User: The target is the META domain-containing protein from Leucobacter allii: MGNVQEDIVGTWRSEEPGAPELTFAEDGAVSGTDGCNRIVSRYTVAEDRAVIEAFATTKMACQGVDTWLGAASEAVPDGTELQILNSGGDAIGVLERVE

The starting binder is an antibody Fv, with heavy (HC) and light (LC) chains each numbered sequentially: VH: EVQLVQSGAEVKKPGASVKVSCKASGYTFTDHKISWVRQAPGQRLEWMGYITILLNLRKYNEKFTGRVTITRDTSASTAYMELSSLRSEDTAVYYCAREFYQRGRRGVDAFDYWGQGTLVTVSS VL: DIQMTQSPSSLSASVGDRVTITCRASQDISNYLNWYQQKPGKAPKLLLYYADNLESGVPSRFSGSGSGTDYTLTISSLQPEDFATYFCQQSLRLPRTFGGGTKVEIK

In silico complex, binder last:
């Protein structure tokens, strides 16, 4: 009886250089940074995950920052970790719950 | 009945590797993470890493990065942990543990089922 | 890494006693705190999760409380089968980290 959206809502971050971050709002907004670029989009909830529309963003590079989060297409909650997939279904990284 | 059954005890020399298996039954194997946790004699439990079975995504405790490899075989419902470059301080009981994920409470999880443990003794 | 400090490291108690064990995290873990029981030669057993939720099949004499950095496991009336080592574990951050344990012994 768990609510996947309840698990997804909030802020998720990685401690790596650039501190990539996503914040999922209850109203379906998602925003954050890939460590270098601000990223903004919308999401919907599927059975076990958030499905994220492509980000509107610039493609700037920052020295020492891997901007992998900009390719995020789906987010799968698993405890206090959020697993991030690209549009090809490949796992590309993990974010940790801030709260 | 959820069960995690581990491979038997091992005796190894320094510098060798060990691979411990963890066969799961009684639940849908792909629905849960499997973690590996060790306990040296008289010491606290120490988390080594996990694998997400469905996505094959692995995270390791940095203390073990470069020496630990966690894998799985979904057709055999089995997870594996391999520890290389063994030293005497790696002597411990190694456990696999299933993470229970409770939805609706902001993704609470815990280790709800554990394997029986595998003693690995590293002696010179 | 989040350090988990338990106290006391050991205690002696009699059947029927009320036992209190504390666990302190080096930073706020927002109730992402689990408690386990471990008997000699056995794997750990989950008792409580998310600070105060009782795992299925665990007797109601076990309870948890706390918030932020400070958490408590209470056994309201100690039974013979409760003599074991108890430890906390935080589940907010990777790496997952455990307390050093509290050994509860027969007096």
């Amino acid at each position: 009886m768990g609510n996947v959206q309840e698990d997804i809502v909030g802020t998720w971050r990685s401690e790596e250089p650039g501190a990539p971050e996503l914040t999922f709002a209850e109203d379906g907004a998602v925003s954050g940074t890939d460590g270098c670029n601000r990223i903004v989009s919308r999401y919907t909830v599927a059975e076990d995950r958030a499905v994220i529309e492509a980000f509107a963003t610039t493609k700037m590079a920052c020295q020492g920052v891997d901007t992998w989060l900009g390719a995020a297409s789906e987010a799968v909650p698993d405890g206090t970790e959020l697993q991030i997939l690209n549009s090809g279904g490949d796992a590309i990284g993990v974010l940790e719950r801030v709260e | 009945e959820v069960q995690l059954v581990q491979s038997g005890a091992e005796v190894k020399k320094p510098g060798a590797s060990v691979k411990v298996s963890c066969k799961a039954s009684g639940y849908t194997f792909t629905d849960h993470k499997i973690s590996w946790v060790r306990q040296a004699p008289g010491q606290r439990l120490e988390w080594m890493g996990y694998i997400t079975i469905l996505l094959n995504l692995r995270k390791y405790n940095e203390k073990f990065t470069g020496r630990v490899t966690i894998t799985r075989d979904t057709s055999a419902s089995t997870a594996y942990m391999e520890l290389s470059s063994l030293r005497s301080e790696d002597t411990a009981v190694y456990y696999c543990a299933r993470e229970f994920y409770q939805r609706g409470r902001r993704g609470v999880d815990a280790f709800d089922y554990w394997g029986q443990g595998t003693l690995v003794t590293v002696s010179s | 890494d989040i350090q988990m400090t338990q106290s006391p490291s050991s205690l002696s108690a009699s059947v029927g006693d009320r036992v209190t064990i504390t666990c302190r995290a080096s930073q706020d873990i927002s109730n992402y705190l689990n408690w386990y029981q471990q008997k000699p030669g056995k794997a750990p057993k989950l008792l409580l999760y998310y600070a105060d939720n009782l795992e299925s099949g665990v007797p109601s004499r076990f309870s948890g409380s706390g918030s932020g950095t400070d958490y408590t496991l209470t056994i309201s009336s100690l039974q013979p089968e409760d003599f074991a080592t108890y430890f906390c574990q935080q589940s907010l951050r990777l790496p997952r980290t455990f307390g050093g344990g509290t050994k509860v012994e027969i007096k």

Where do they meet?

Model: All structures and binding effects here are computed predictions, not measurements. The site is largely acidic. HC CDR3 reaches the target's helical D7 and its P77 to G79 stretch, while HC K33 and LC R96 form salt bridges with target E81. HC CDR2 covers target Q83, L85, A91 and V94, and the LC lies along target T80 and E96 to V98.

User: What does L to N at LC position 94 do?

Model: It is predicted to impair binding. In the parent sequence, this CDR3 leucine rests against target E81 and E96, and its backbone hydrogen-bonds to E96. The variant cannot be placed reliably, so a poorer fit for asparagine is only an inference. Leucine stays.

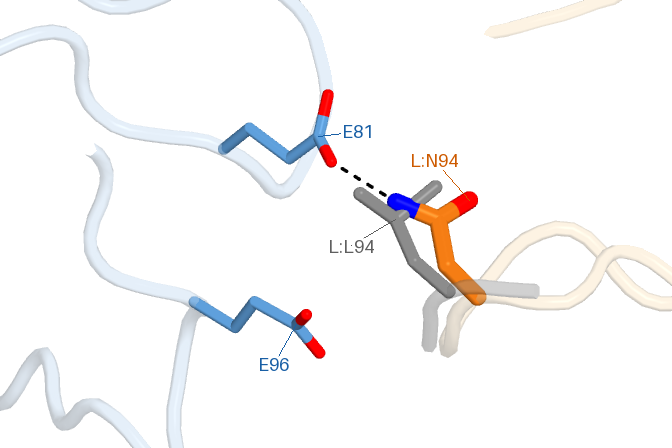
L to N at LC position 94, with the old side chain gray, the new one orange and target E81 and E96 blue. In every panel, a dashed line is a polar contact in that particular model; the text follows the consensus of the predictions, so the two can differ.

User: How about three HC mutations: Y to N at position 101, G to L at 107 and D to L at 109?

Model: A large predicted loss, and none is kept. In this CDR3, Y101 hydrogen-bonds to target D7 and covers target P77 to G79, the G107 backbone also bonds to D7, and D109 touches target G79. The variant has no dependable pose, and the three effects cannot be separated.

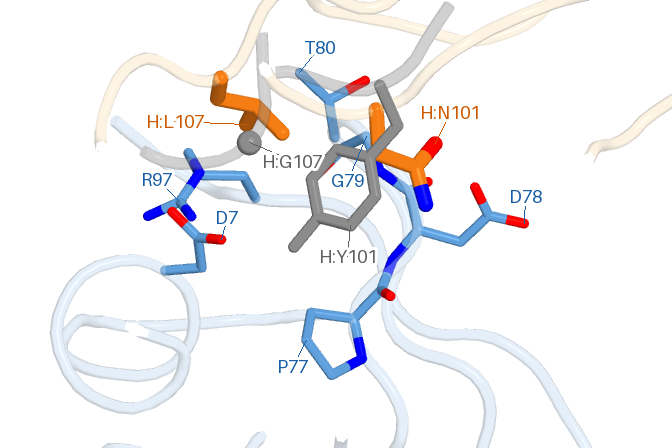
Y to N at HC position 101 and G to L at 107, overlaid on the earlier pose near target D7, P77 to T80 and R97.

User: And R to L at HC position 105 with S to Y at LC position 30?

Model: Predicted binding is essentially unchanged, so the parent sequence stands. HC position 105 only grazes target D7 with either side chain. In LC CDR1, tyrosine lies against target E99, which serine merely brushed, but the added contact brings the pair no evident benefit.

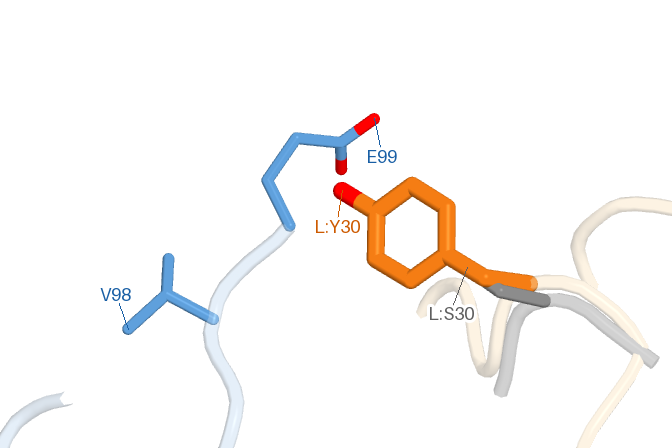
S to Y at LC position 30, beside target V98 and E99.

User: What about G to L at HC position 107 alone?

Model: That is predicted to impair binding severely, and glycine stays. Its backbone hydrogen-bonds to target D7, whereas leucine's contacts are uncertain. Glycine fits tight spaces and adopts backbone angles that other residues resist, and the loop may need either property. This mutation could suffice to explain the triple variant's loss, though that does not clear the other two.

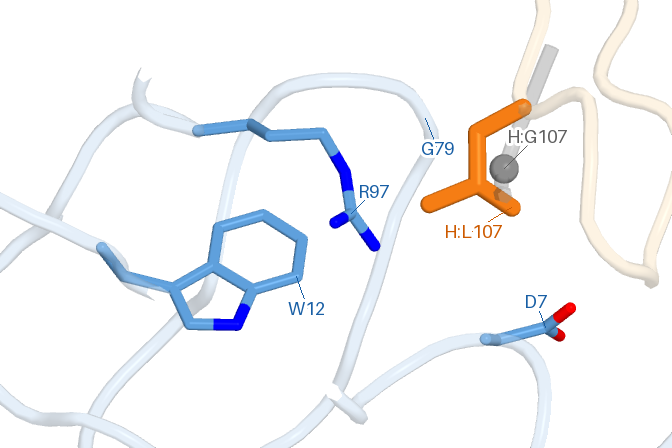
G to L at HC position 107, with target D7, W12, G79 and R97.

User: What happens with Y to F at HC position 101 and R to K at LC position 93?

Model: The predicted loss is large, and both are dropped. Phenylalanine lacks the hydroxyl that tyrosine offers target D7. Lysine keeps the charge of LC R93 but lacks its branched group of donors, which suits the hydrogen bonds to the backbone of target R97 and V98. With no trustworthy pose, either could be responsible.

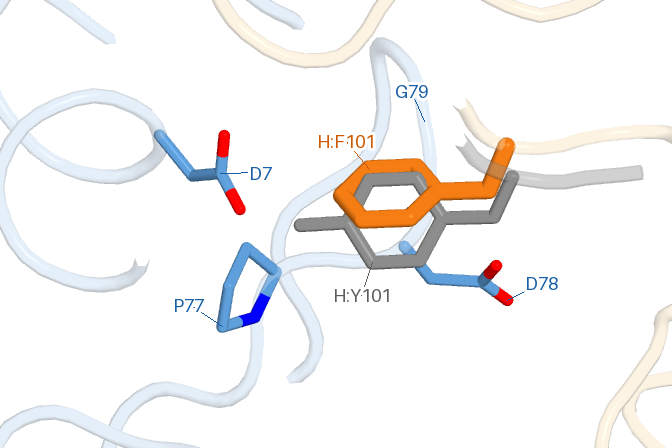
Y to F at HC position 101, with target D7 and P77 to G79.

User: And Y to F at HC position 50 with G to T at HC position 104?

Model: Together they are predicted to impair binding sharply, so neither is kept. HC Y50 in CDR2 leans on target E81, and the HC G104 backbone bonds to target D7. A branched threonine might distort CDR3, but the variant's placement is unresolved and neither mutation is isolated.

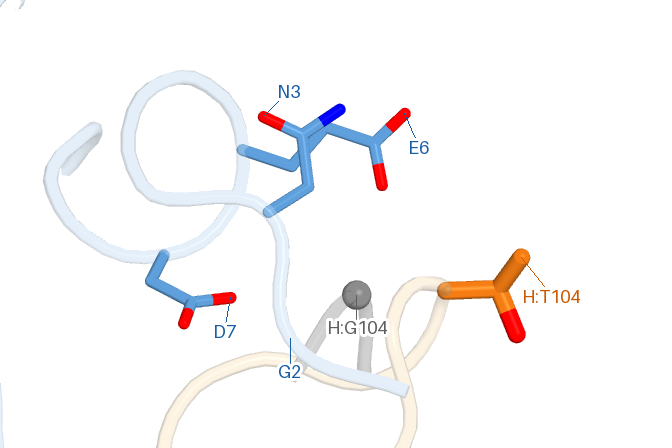
G to T at HC position 104, with target G2, N3, E6 and D7.

User: Suppose the HC takes L to F at position 55, Y to F at 101 and D to L at 109?

Model: Another large predicted loss leaves the parent sequence in place. HC L55 normally sits against target Q83 and L85. The variant enlarges it, removes the hydroxyl facing target D7 and puts a hydrophobic residue near target E81. Any of these might matter, and the model is too uncertain to say which.

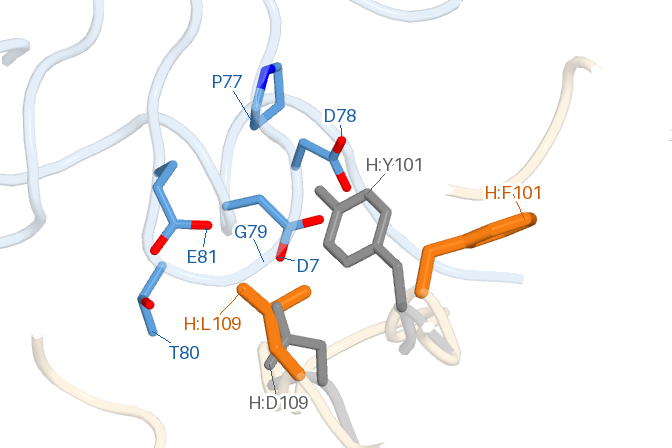
Y to F at HC position 101 and D to L at 109, overlaid on the earlier pose near target D7 and P77 to E81.

User: What about L to F at HC position 57, D to N at HC position 109 and L to S at LC position 94?

Model: This variant is predicted to improve binding and becomes the parent sequence. HC F57 keeps leucine's contacts with target A91 and V94 and extends to Q83 and G93. HC N109 sheds a negative charge that sat near target E81, and hydrogen-bonds to target D78 and the T80 backbone. LC S94 gives up leucine's packing but retains the backbone bond to target E96 and adds a hydrogen bond to E81.

Elsewhere, HC Y50 gains a hydrogen bond to target E81, and the HC R105 backbone gains one to target E6. HC K33 loses its bond to the target D78 backbone, and HC K59 its packing against target V94. Relief of charge repulsion is a plausible contributor, but no single mutation can take the credit.

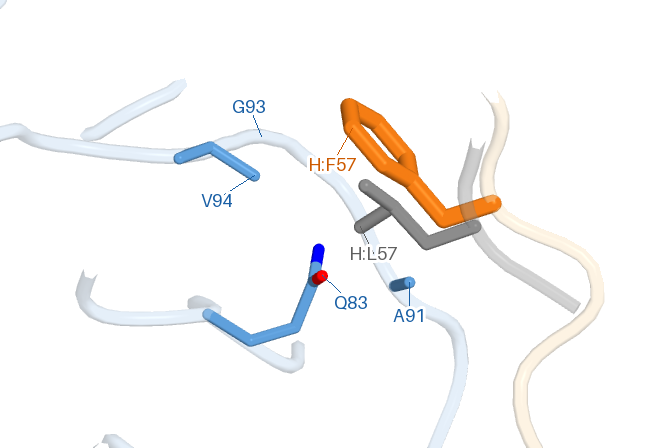
L to F at HC position 57, with target Q83, A91, G93 and V94.

User: How do Y to L at HC position 101, G to I at HC position 104 and R to L at LC position 93 fare?

Model: They give a large predicted loss and are discarded. HC L101 loses target D7 and only skims D78 and G79, while HC I104 makes no lasting contact. LC L93 touches target E96 instead of bonding to the R97 backbone. Backbone bonds from HC R105 to target E6 and HC R106 to target R97 also go. A new salt bridge from HC R103 to target D7 apparently cannot replace that network.

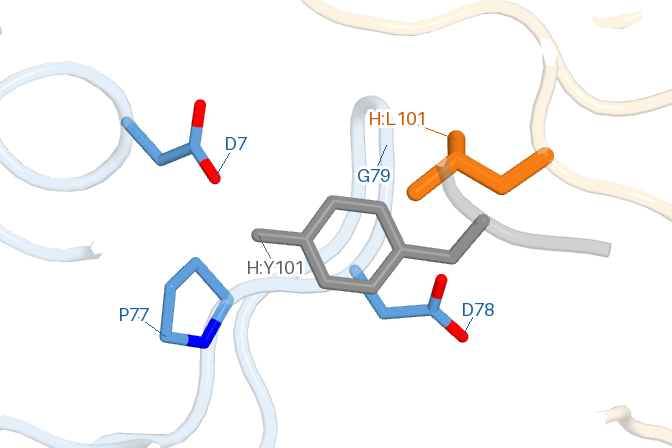
Y to L at HC position 101, with target D7 and P77 to G79.

User: And A to F at HC position 110?

Model: A predicted gain, carried into the parent sequence. Neither residue touches the target consistently, so direct contacts do not explain it. The HC R106 backbone picks up a hydrogen bond to target D7, suggesting that the ring may help position CDR3.

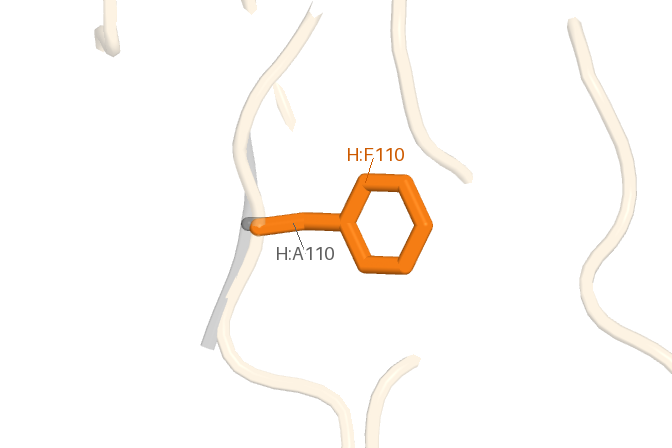
A to F at HC position 110, with no target residue close enough to draw.

User: What does S to Y at LC position 30 do by itself?

Model: Here it is predicted to impair binding, so serine stays. Serine brushes target E99, but tyrosine now finds no stable contact. HC R103 also loses its packing with target V4, and HC R106 its backbone bond to target D7, so the effect may be indirect. Tyrosine shows no advantage in either background.

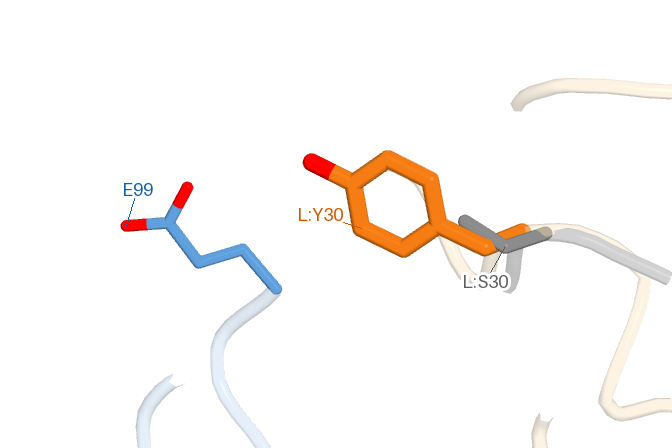
S to Y at LC position 30, with target E99.

User: How about Y to F at HC position 101 with N to T at HC position 109?

Model: The pair is predicted to impair binding greatly and is dropped. HC F101 preserves the ring's packing but loses the hydrogen bond to target D7. HC T109 loses the bonds to target D78 and T80 and scarcely reaches G79. HC L55 gains contact with target V76, but CDR3 also gives up interactions with target V4, E6 and R97. Packing alone seems insufficient here, although the two effects remain entangled.

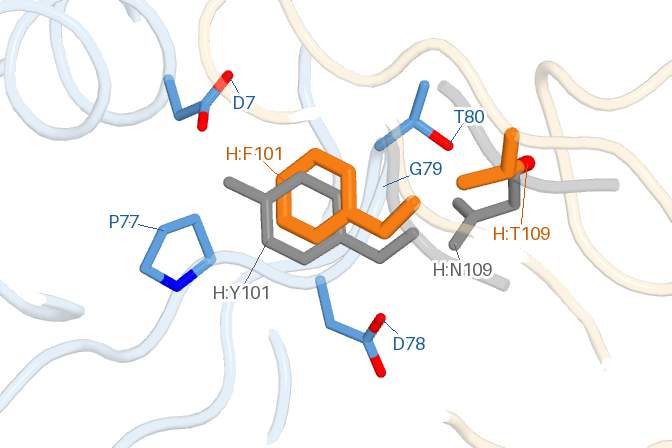
Y to F at HC position 101 and N to T at 109, with target D7 and P77 to T80.

User: And R to L at LC position 93 alone?

Model: The result is a large predicted loss, so arginine remains. It hydrogen-bonds to the target R97 backbone, which a leucine side chain cannot do. The variant has no reliable pose, but losing that bond, or a positive charge beside an acidic surface, could explain the outcome.

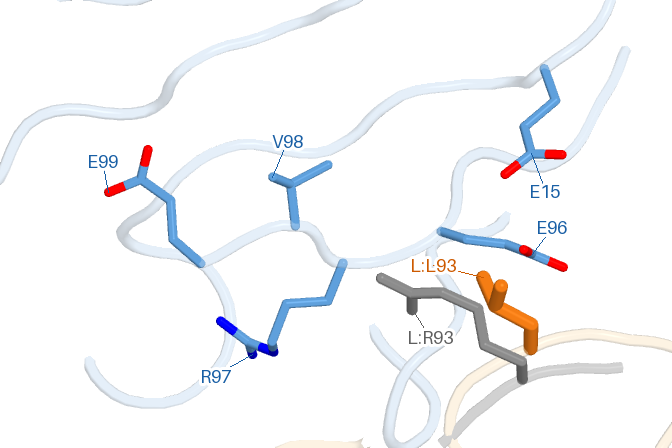
R to L at LC position 93, with target E15 and E96 to E99.

User: What about Y to T at HC position 50 with Y to Q at LC position 32?

Model: These are predicted to impair binding substantially, and both tyrosines stay. HC Y50 both presses against target E81 and hydrogen-bonds to it, while LC Y32 in CDR1 rests on target T80. Smaller side chains may leave gaps at these adjacent residues, though the variant's contacts cannot be established.

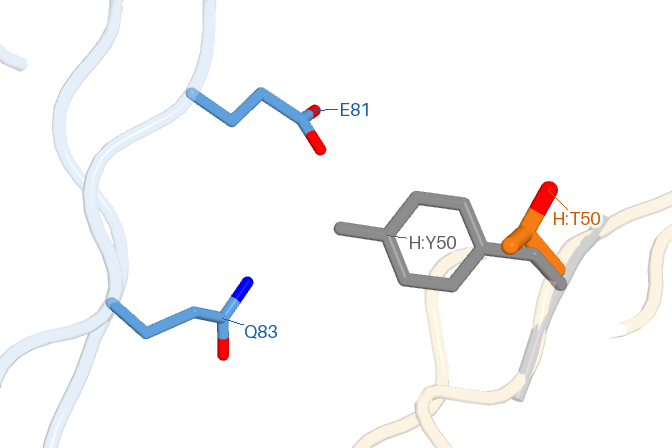
Y to T at HC position 50, overlaid on the earlier pose near target E81 and Q83.

User: And T to N at HC position 52 with L to K at LC position 92?

Model: The combination is predicted to improve binding, and both join the parent sequence. HC N52 lightly touches target D78 as well as Q83, which threonine already grazed. LC K92 only brushes target T80, where leucine made a backbone hydrogen bond, and HC L55 gains contact with target A91. These contacts do not clearly explain the gain, though lysine's charge may suit the acidic site.

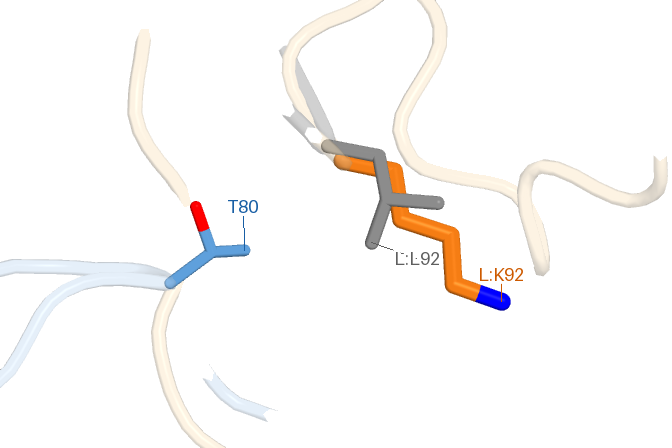
L to K at LC position 92, with target T80.

User: What does R to E at HC position 106 do?

Model: It brings a large predicted loss and is not kept. The arginine sits near the like charge of target R97, yet lies against that residue, makes backbone bonds to target D7 and R97, and bonds to the target E99 backbone. Glutamate holds none of these. HC R103 gains a salt bridge to target D7, but packing against target V4, D7 and A91 is lost. The surrounding acidic residues probably outweigh any attraction to R97.

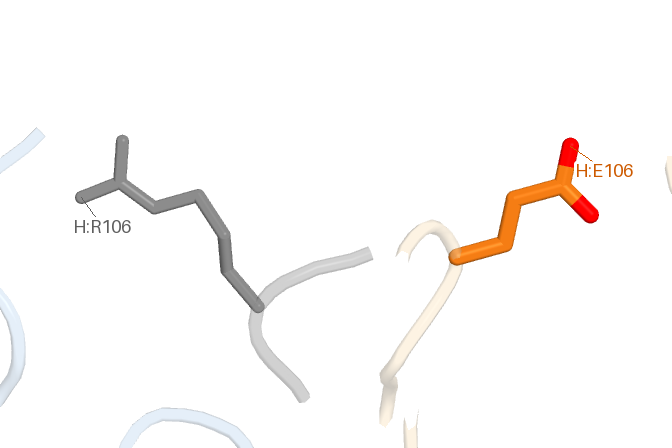
R to E at HC position 106, with the old binder overlaid on the new pose and no target residue close enough to draw.

User: Which design is best overall?

Model: The current parent sequence, with a confidently modelled interface and a large predicted gain over the start: VH: EVQLVQSGAEVKKPGASVKVSCKASGYTFTDHKISWVRQAPGQRLEWMGYINILLNFRKYNEKFTGRVTITRDTSASTAYMELSSLRSEDTAVYYCAREFYQRGRRGVNFFDYWGQGTLVTVSS VL: DIQMTQSPSSLSASVGDRVTITCRASQDISNYLNWYQQKPGKAPKLLLYYADNLESGVPSRFSGSGSGTDYTLTISSLQPEDFATYFCQQSKRSPRTFGGGTKVEIK

It carries the new residues N52, F57, N109 and F110 in the HC, and K92 and S94 in the LC.

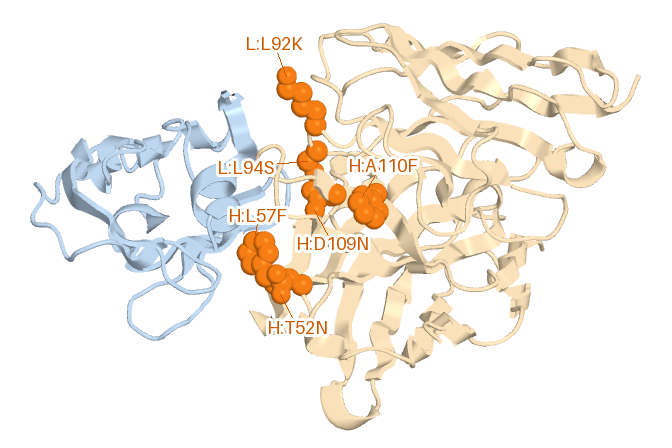
The final complex, with the target pale blue, the binder pale orange and side chains that differ from the start as orange spheres.

User: What does this target want from a binder?

Model: The predictions favor an HC CDR3 that surrounds target D7 with hydrogen bonds, from the Y101 hydroxyl and the backbones of G104, R106 and G107. Single mutations support glycine at HC 107, arginine at HC 106 and LC 93, and phenylalanine at HC 110, which seems to act indirectly. Support for HC Y101 and G104 comes only from combined mutations.

Around target D78 to E81, the favored design offers positive charges from HC K33, HC K59 and LC R96, neutral hydrogen-bonding side chains at HC Y50 and N109, and a ring at LC Y32. Hydrophobic HC L55 and F57 cover the patch around target L85, A91 and V94.

The predictions argue against adding bulk at those CDR3 glycines, replacing hydrogen-bonding side chains with hydrophobic ones, or introducing a negative charge to match one arginine on an otherwise acidic surface.